# Antibody Fv designs against a y4mF family transcriptional regulator

The target was a y4mF family transcriptional regulator from Pseudomonadaceae.

Target sequence: MTPEQCAAARALLRWDQATLAEHAGVTRQTISSFERGARTLHPASHDGVEAAFIAAGVEFVENRGVILAKEEE

Starting Fv, numbered sequentially along each chain: VH: QVQLQQPGAELVKPGASVKLSCKASGYTFTDRNMHWVKQRPGHGLEWIGEIDPEYGDTNYNEKIQKKATLTADKSSSTAFMQLSSLTSEDSAVYYCARSWPKNLIYVWGAGTTVTVSS VL: DILLTQSPAILSVSPGERVSFSCRASQSVGAFLHWYQQRTNGSPRLLIKYAKYSVSGIPSRFSGSGSGTDFTLSINSVESEDIANYYCQQNKQLPYTFGSGTKLEIK

Predicted complex (target, then binder):
Amino acid sequence: MTPEQCAAARALLRWDQATLAEHAGVTRQTISSFERGARTLHPASHDGVEAAFIAAGVEFVENRGVILAKEEE
Amino acid sequence: QVQLQQPGAELVKPGASVKLSCKASGYTFTDRNMHWVKQRPGHGLEWIGEIDPEYGDTNYNEKIQKKATLTADKSSSTAFMQLSSLTSEDSAVYYCARSWPKNLIYVWGAGTTVTVSS
Amino acid sequence: DILLTQSPAILSVSPGERVSFSCRASQSVGAFLHWYQQRTNGSPRLLIKYAKYSVSGIPSRFSGSGSGTDFTLSINSVESEDIANYYCQQNKQLPYTFGSGTKLEIK
């Protein structure tokens, strides 16, 4: 998951950085620093962020894109 | 409503093959992967593999030594699993289960009970 | 392969009690751990996805926690309809694997 994919996934879900941080169990500053490219995510934080997105229906396409699966019913 | 229709039972002889079907309805068949799971009495659940019905790509559990071949027919919205060279250890319930989106095993069929009579 | 060890094999509780199910992975699966319920003669049903996320149609008494190697499924007030086997499953790496299961019995 790239910083650009993270920002795009948030946009698809209409989540701000604070909302993603709450789901992922990280600070908003961790998300902000990652999305600006100032820092990488530690493996545990990266897994938590990805799981939050995937649980909401986001699919990551290589390093280039994101798509949102329709919710069931 | 998402539904996965499986035949209730199959009786087969040792050494034969069987082709199990899983007919999907209530969603776009090519949008989700189909998983197959084996359950023997007293042995819990064992993942067999998955197929992407759009492209035909598969992943198999390598501990199930070339027993299973997964296919999908887009025109009938049906996934298939062929089991070959059957032994009594292949007697089990076999579930198909649809993913969401790709990797989460989500909606399960009722299962097909395969009995290999020796 | 990632081995998932569930303990205990059998839980026996009274109606209304809180119960917890343990799943331990042989290596880290991050948050890629899911919980299923299987009633006698039934198909598995997804209860909790990605360690802690709720699933549509599942009662709110079910919750999940953990990350890495240690995971817990909880029922905050057990009901008679919760009699079933409970399985954890990981999709962090291939092959996907299931835990050995925990049977819930009601006294």

Nothing here was measured: every structure and every effect on binding came from a prediction model.

## The heavy chain and the target's C-terminal tail

The first design changed heavy-chain W to L at position 100 and Y to R at position 106, both in CDR-H3, and light-chain K to S at position 52 in CDR-L2. W100 had rested on target A55, A56, G57 and E72 and hydrogen-bonded to the K70 backbone. Y106 had leaned on target E72, and K52 had bonded to the backbone of target H23.

This design was far less likely to bind than the starting Fv, by the model, and was set aside. It could not be placed reliably on the target. Losing the broad tryptophan ring may have mattered, but the changes could not be judged separately.

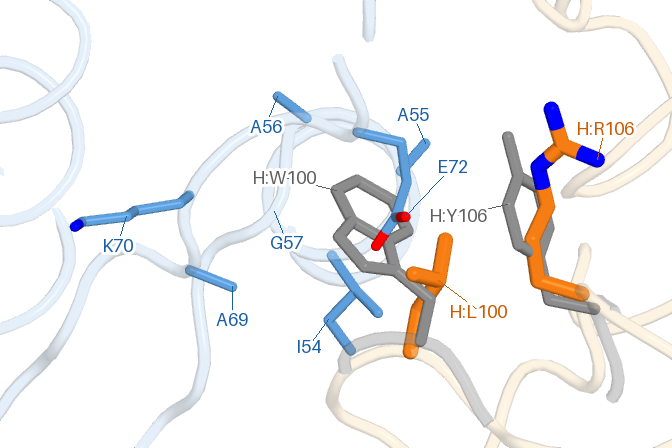
Heavy-chain W to L at position 100 and Y to R at position 106, overlaid on the earlier pose near target A55, G57 and E72, with old side chains gray, new ones orange and target residues blue. The close-ups each come from a single predicted structure, whose polar contacts are dashed; the text counts only contacts that most of the models share.

Next came heavy-chain R to K at position 98, at the base of CDR-H3, where the arginine had formed a salt bridge with target E72. The change was computed to be favorable, and this became the working design.

K98 kept the salt bridge and also packed against E72. Heavy-chain Y27 and R32 now reached that glutamate, with R32 also bonding to the target K70 backbone, while heavy-chain W100 and Y106 let go of it. The slimmer lysine probably kept the needed charge while letting E72 settle toward CDR-H1.

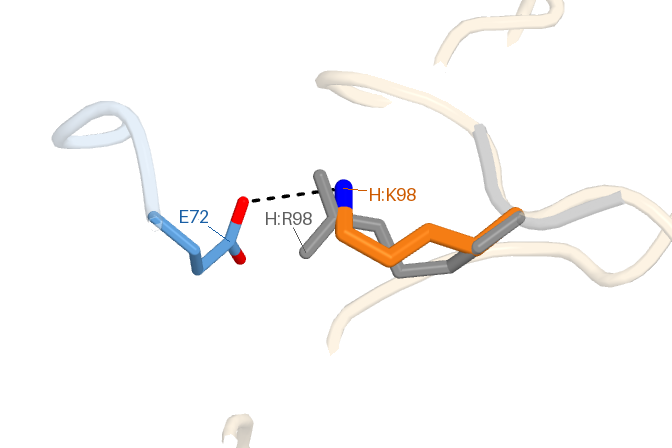
Heavy-chain R to K at position 98, with target E72.

The following design combined heavy-chain R to Y at position 32 with light-chain F to V at position 32 and Y to F at position 50. R32 had held target K70 and E72, F32 had lain against target D47, and Y50 had covered target A51, I54 and A55. Together the changes were computed to be strongly unfavorable and were dropped.

Heavy-chain Y32 only grazed target K70 and E71, and heavy-chain Y27 and K98 lost E72. Light-chain V32 made no lasting contact, whereas F50 kept the tyrosine's partners. The lost charge and the shortened side chain were therefore the likelier causes.

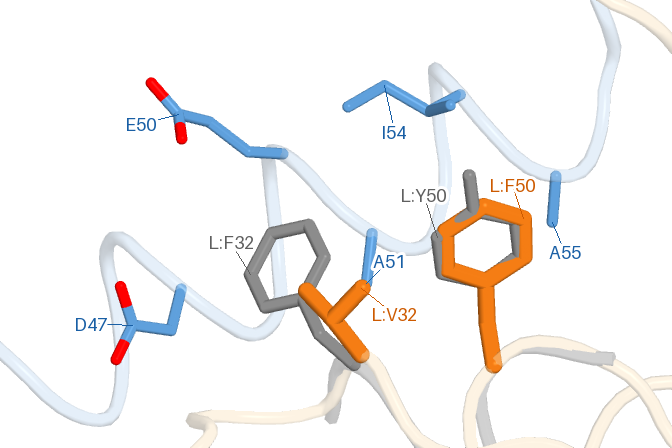
Light-chain Y to F at position 50 and F to V at position 32, with target D47, A51, I54 and A55.

## CDR-L2 and the loops around the tail

In CDR-L2, light-chain Y was changed to F at position 53. The tyrosine had packed on target A52 and A55 and hydrogen-bonded to the H23 backbone. By the model, the result was more likely to bind, and F53 joined K98 in the working design.

The phenylalanine stayed on both alanines and packed against H23 in place of the hydrogen bond. A hydroxyl must shed water to enter an interface, and here its bond may not have repaid that cost.

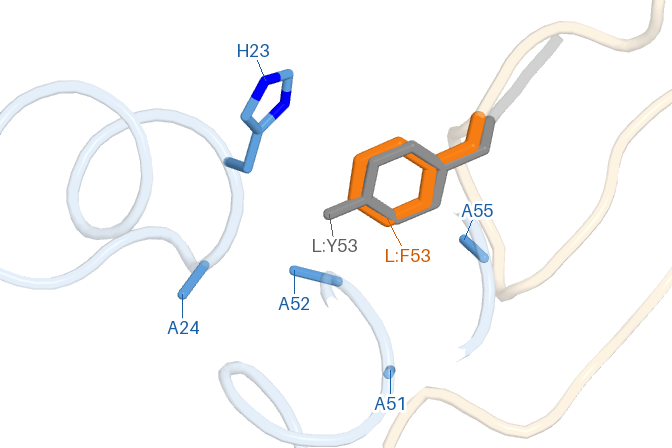
Light-chain Y to F at position 53, with target H23, A52 and A55.

Three heavy-chain changes followed: G to K at position 26, R to H at position 32 and W to M at position 100. G26 had only brushed target E72, and R32 had engaged K70 and E72. W100 by now spanned target A56, G57, A69, K70 and E71. The model rated this design much less likely to bind, so it was not kept.

All three new side chains made only glancing contact, and heavy-chain P101 and Y106 lost contacts too. Histidine is shorter than arginine and mostly uncharged, and methionine lacks tryptophan's flat face, so several losses may have added up.

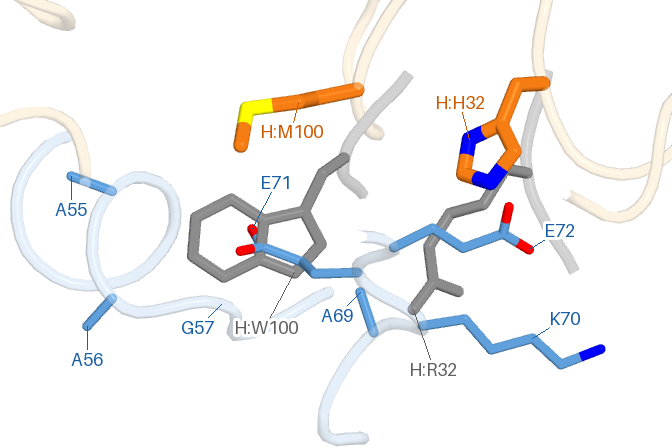
Heavy-chain W to M at position 100 and R to H at position 32, with target G57, A69, K70, E71 and E72.

Light-chain Y to F at position 50 was then tried alone, on the ring covering target A51, I54 and A55. It was computed to be about neutral, and the working design kept Y50. F50 touched the same residues, suggesting that the ring did the work and the hydroxyl added little.

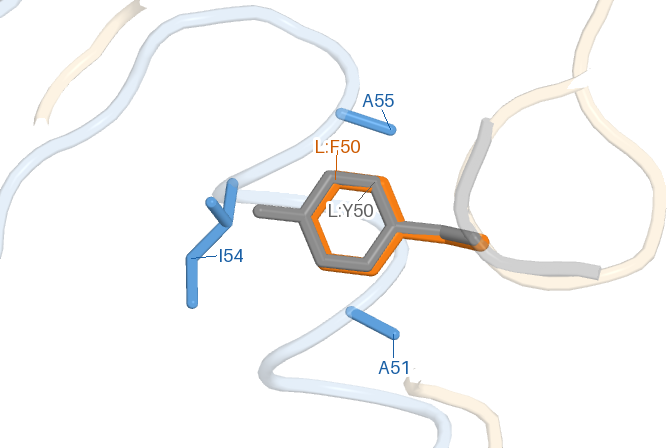
Light-chain Y to F at position 50, with target A51, I54 and A55.

Another design changed only heavy-chain G to S at position 26, the CDR-H1 residue that skimmed target E72. It was far less likely to bind, by the model, and the glycine stayed.

S26 still hardly met E72, but its neighbors shifted. Heavy-chain Y27 lost E72, and R32 left target K70 and E72 for a salt bridge with E59. Glycine allows backbone angles that other residues resist, so it may have shaped the loop that presented these side chains.

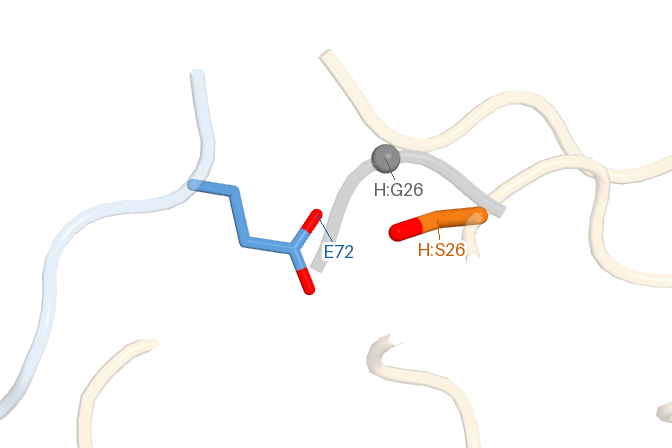
Heavy-chain G to S at position 26, with target E72.

Light-chain F to L at position 53 replaced the ring lying on target H23, A52 and A55. This change was computed to be highly unfavorable and was discarded.

L53 kept only a faint touch on A55, and across the interface heavy-chain V2 and Y27 lost target E72. Hydrophobicity alone seemed insufficient: a branched leucine probably could not cover this shallow surface as either aromatic ring had.

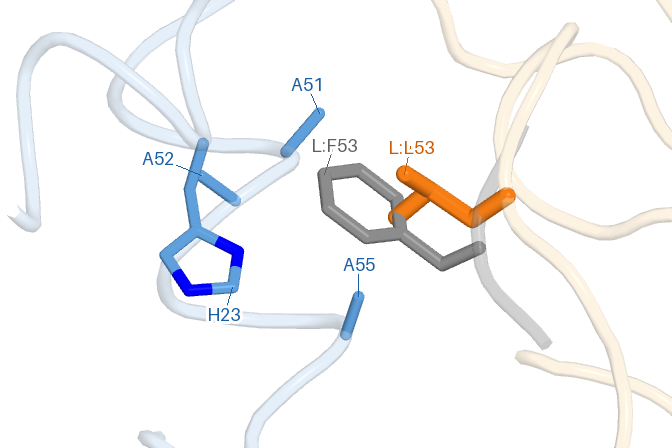
Light-chain F to L at position 53, with target H23, A52 and A55.

In CDR-H3, heavy-chain Y was changed to A at position 106. The tyrosine had come to pack against target E71 and hydrogen-bond to it. The model judged the design less likely to bind, and Y106 was retained.

Alanine had no stable contact with the target, and heavy-chain W100 lost its packing on target K70 and its bond to the A69 backbone. The tyrosine may have steadied the tail for its neighbors as well as holding E71.

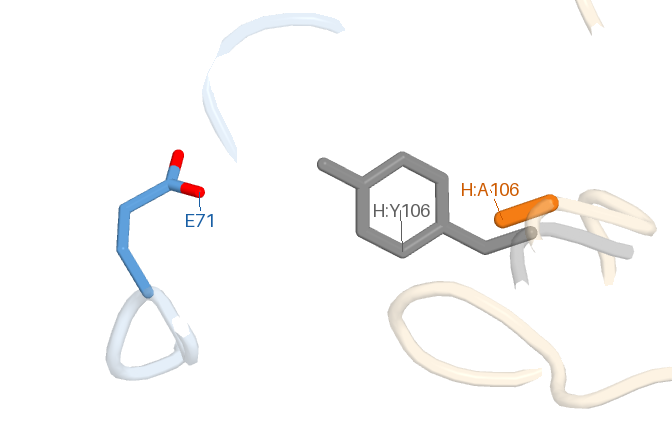
Heavy-chain Y to A at position 106, with target E71.

## The light chain around target D47

Light-chain K to R at position 92, in CDR-L3, altered the residue that formed a salt bridge with target D47. The design was about as likely to bind as before, by the model, and was not adopted. R92 made the same bridge, so either positive side chain appeared to serve.

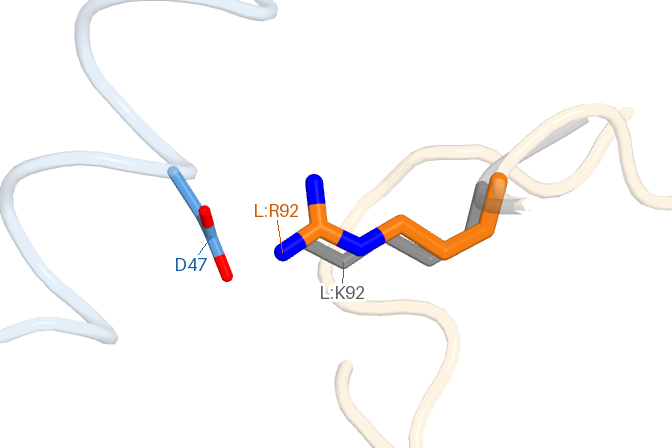
Light-chain K to R at position 92, with target D47.

The next design joined heavy-chain G to A at position 26 with light-chain A to G at position 31 and F to W at position 32. G26 had made marginal contact with target E72, as had A31 with target A51, while F32 now rested on target I54. The combination was computed to be very unfavorable and was abandoned.

No dependable pose emerged, so contacts could not explain the result. The earlier serine result cast suspicion on replacing G26, without clearing the light-chain changes.

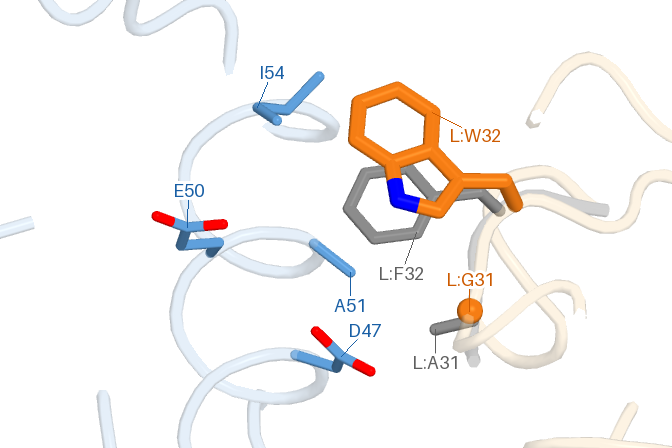
Light-chain F to W at position 32 and A to G at position 31, with target D47, A51 and I54.

Another design changed light-chain A to Y at position 31, F to W at position 32 and K to R at position 92. The old residues had, respectively, grazed target A51, packed on I54 and paired with D47. This design was more likely to bind, by the model, and all three changes entered the working design.

Y31 spread over target D47, G48 and A51, W32 lay on D47 and A51, and R92 kept the salt bridge. Glycine and alanine leave a helix surface open to large rings. Since R92 alone had been neutral, the CDR-L1 pair probably supplied the gain, though their shares were unknown.

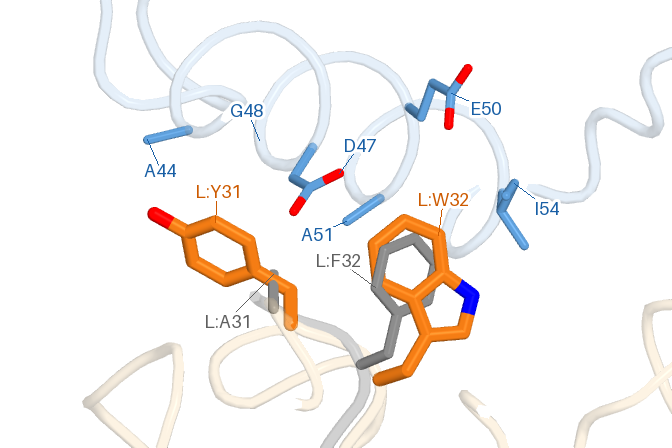
Light-chain F to W at position 32 and A to Y at position 31, with target D47, G48, A51 and I54.

Light-chain W to Y at position 32 then altered the ring resting on target D47 and A51. The change was computed to be unfavorable, and W32 remained. Y32 packed on target I54 instead, as phenylalanine had. With Y31 alongside, the larger indole seemed better able to reach D47 and A51.

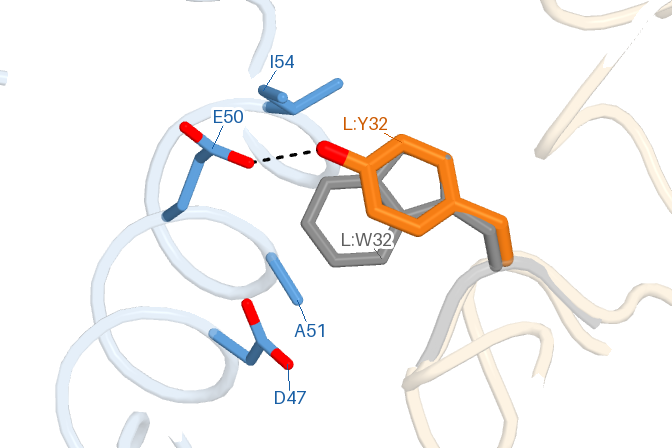
Light-chain W to Y at position 32, with target D47, A51 and I54.

## The residues around target E71

At the end of CDR-L2, light-chain S was changed to L at position 56, where the serine had hydrogen-bonded to target E71. By the model, this made the design less likely to bind, and it was not carried forward.

L56 packed on target E71 and E73 and made a backbone hydrogen bond to E71. However, heavy-chain V2 and Y27 lost target E72, and R32 lost the K70 backbone. The bulky nonpolar side chain may have drawn the acidic tail away from CDR-H1.

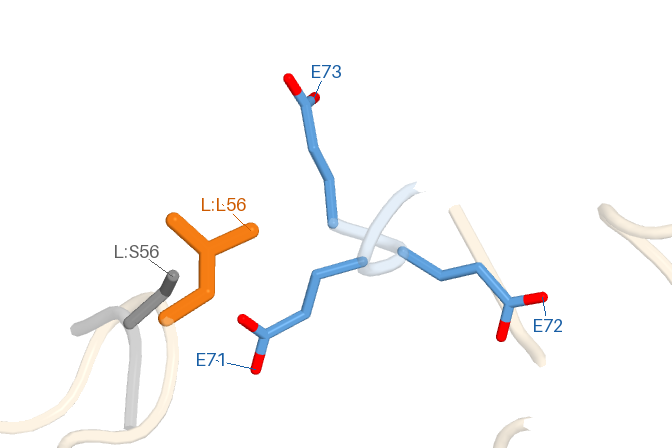
Light-chain S to L at position 56, with target E71, E72 and E73.

Heavy-chain W to Y at position 100 replaced a ring that packed on target G57, K70 and E71 and bonded to the A69 backbone. The model found this design less likely to bind, so the tryptophan stayed.

Y100 kept that bond and the packing on G57 and E71, but traded K70 for A69. Heavy-chain P101 lost target I54, and light-chain S56 lost E71. The smaller ring probably filled the space between helix and tail less well.

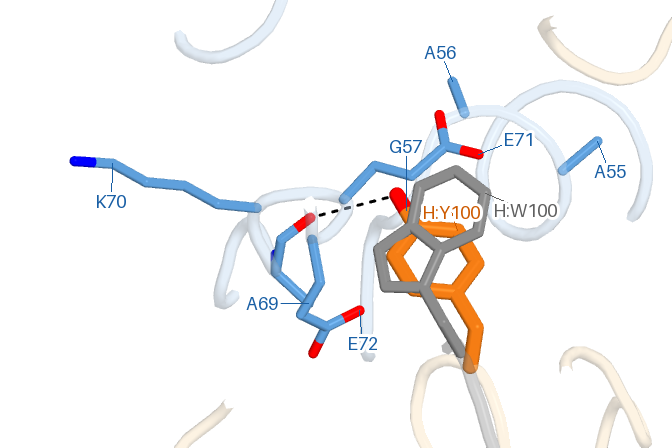
Heavy-chain W to Y at position 100, with target G57, A69, K70 and E71.

A further design changed heavy-chain Y to H at position 27, R to N at position 32 and Y to R at position 106. Y27 had packed on target E72, R32 had held K70 and E72, and Y106 had held E71. These changes were computed to be strongly unfavorable and were left out.

R106 formed a salt bridge with E71, but H27 and N32 had no lasting target contact, and heavy-chain V2 and K98 lost E72. The new charge pair apparently could not offset the loss of the pocket around E72, although no change was isolated.

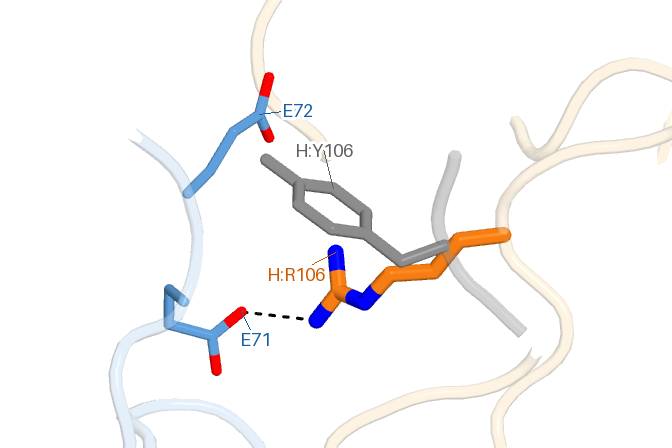
Heavy-chain Y to R at position 106, with target E71 and E72.

## The interface as a whole

The best design carried heavy-chain K98 and light-chain Y31, W32, F53 and R92. By the model, it was far more likely to bind than the starting Fv, and its interface was predicted with confidence.

Its sequence was: VH: QVQLQQPGAELVKPGASVKLSCKASGYTFTDRNMHWVKQRPGHGLEWIGEIDPEYGDTNYNEKIQKKATLTADKSSSTAFMQLSSLTSEDSAVYYCAKSWPKNLIYVWGAGTTVTVSS VL: DILLTQSPAILSVSPGERVSFSCRASQSVGYWLHWYQQRTNGSPRLLIKYAKFSVSGIPSRFSGSGSGTDFTLSINSVESEDIANYYCQQNRQLPYTFGSGTKLEIK

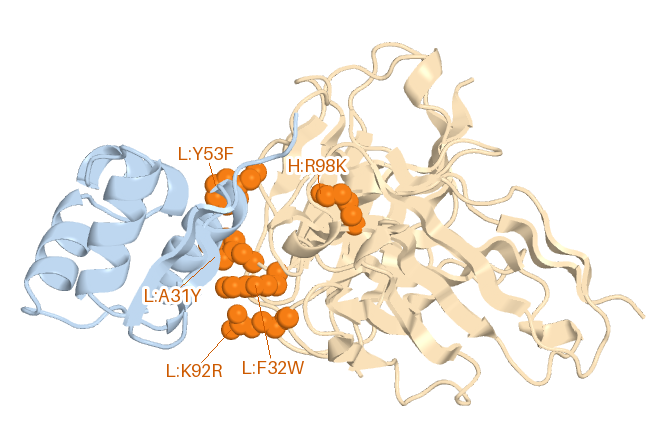
The whole final complex, with the target pale blue, the binder pale orange and side chains that differ from the start as orange spheres.

On the target helix from D47 to A55, the predictions favored aromatic light-chain side chains: Y31 together with W32, either Y or F at position 50, and F at position 53. Either K or R at light-chain position 92 paired with target D47, while light-chain K49 and K52 bonded to the backbone of target A55 and H23.

At the tail, the predictions favored positive charge around target E72, from heavy-chain K98 and probably R32, which was only ever replaced alongside other changes. They also favored heavy-chain W100 across target G57, K70 and E71, and hydrogen-bonding partners for E71 at heavy-chain Y106 and light-chain S56. They argued against shrinking the rings at heavy-chain positions 100 and 106 or light-chain positions 32 and 53, placing leucine at light-chain position 56, or replacing heavy-chain G26, which seemed to matter despite scarcely touching the target.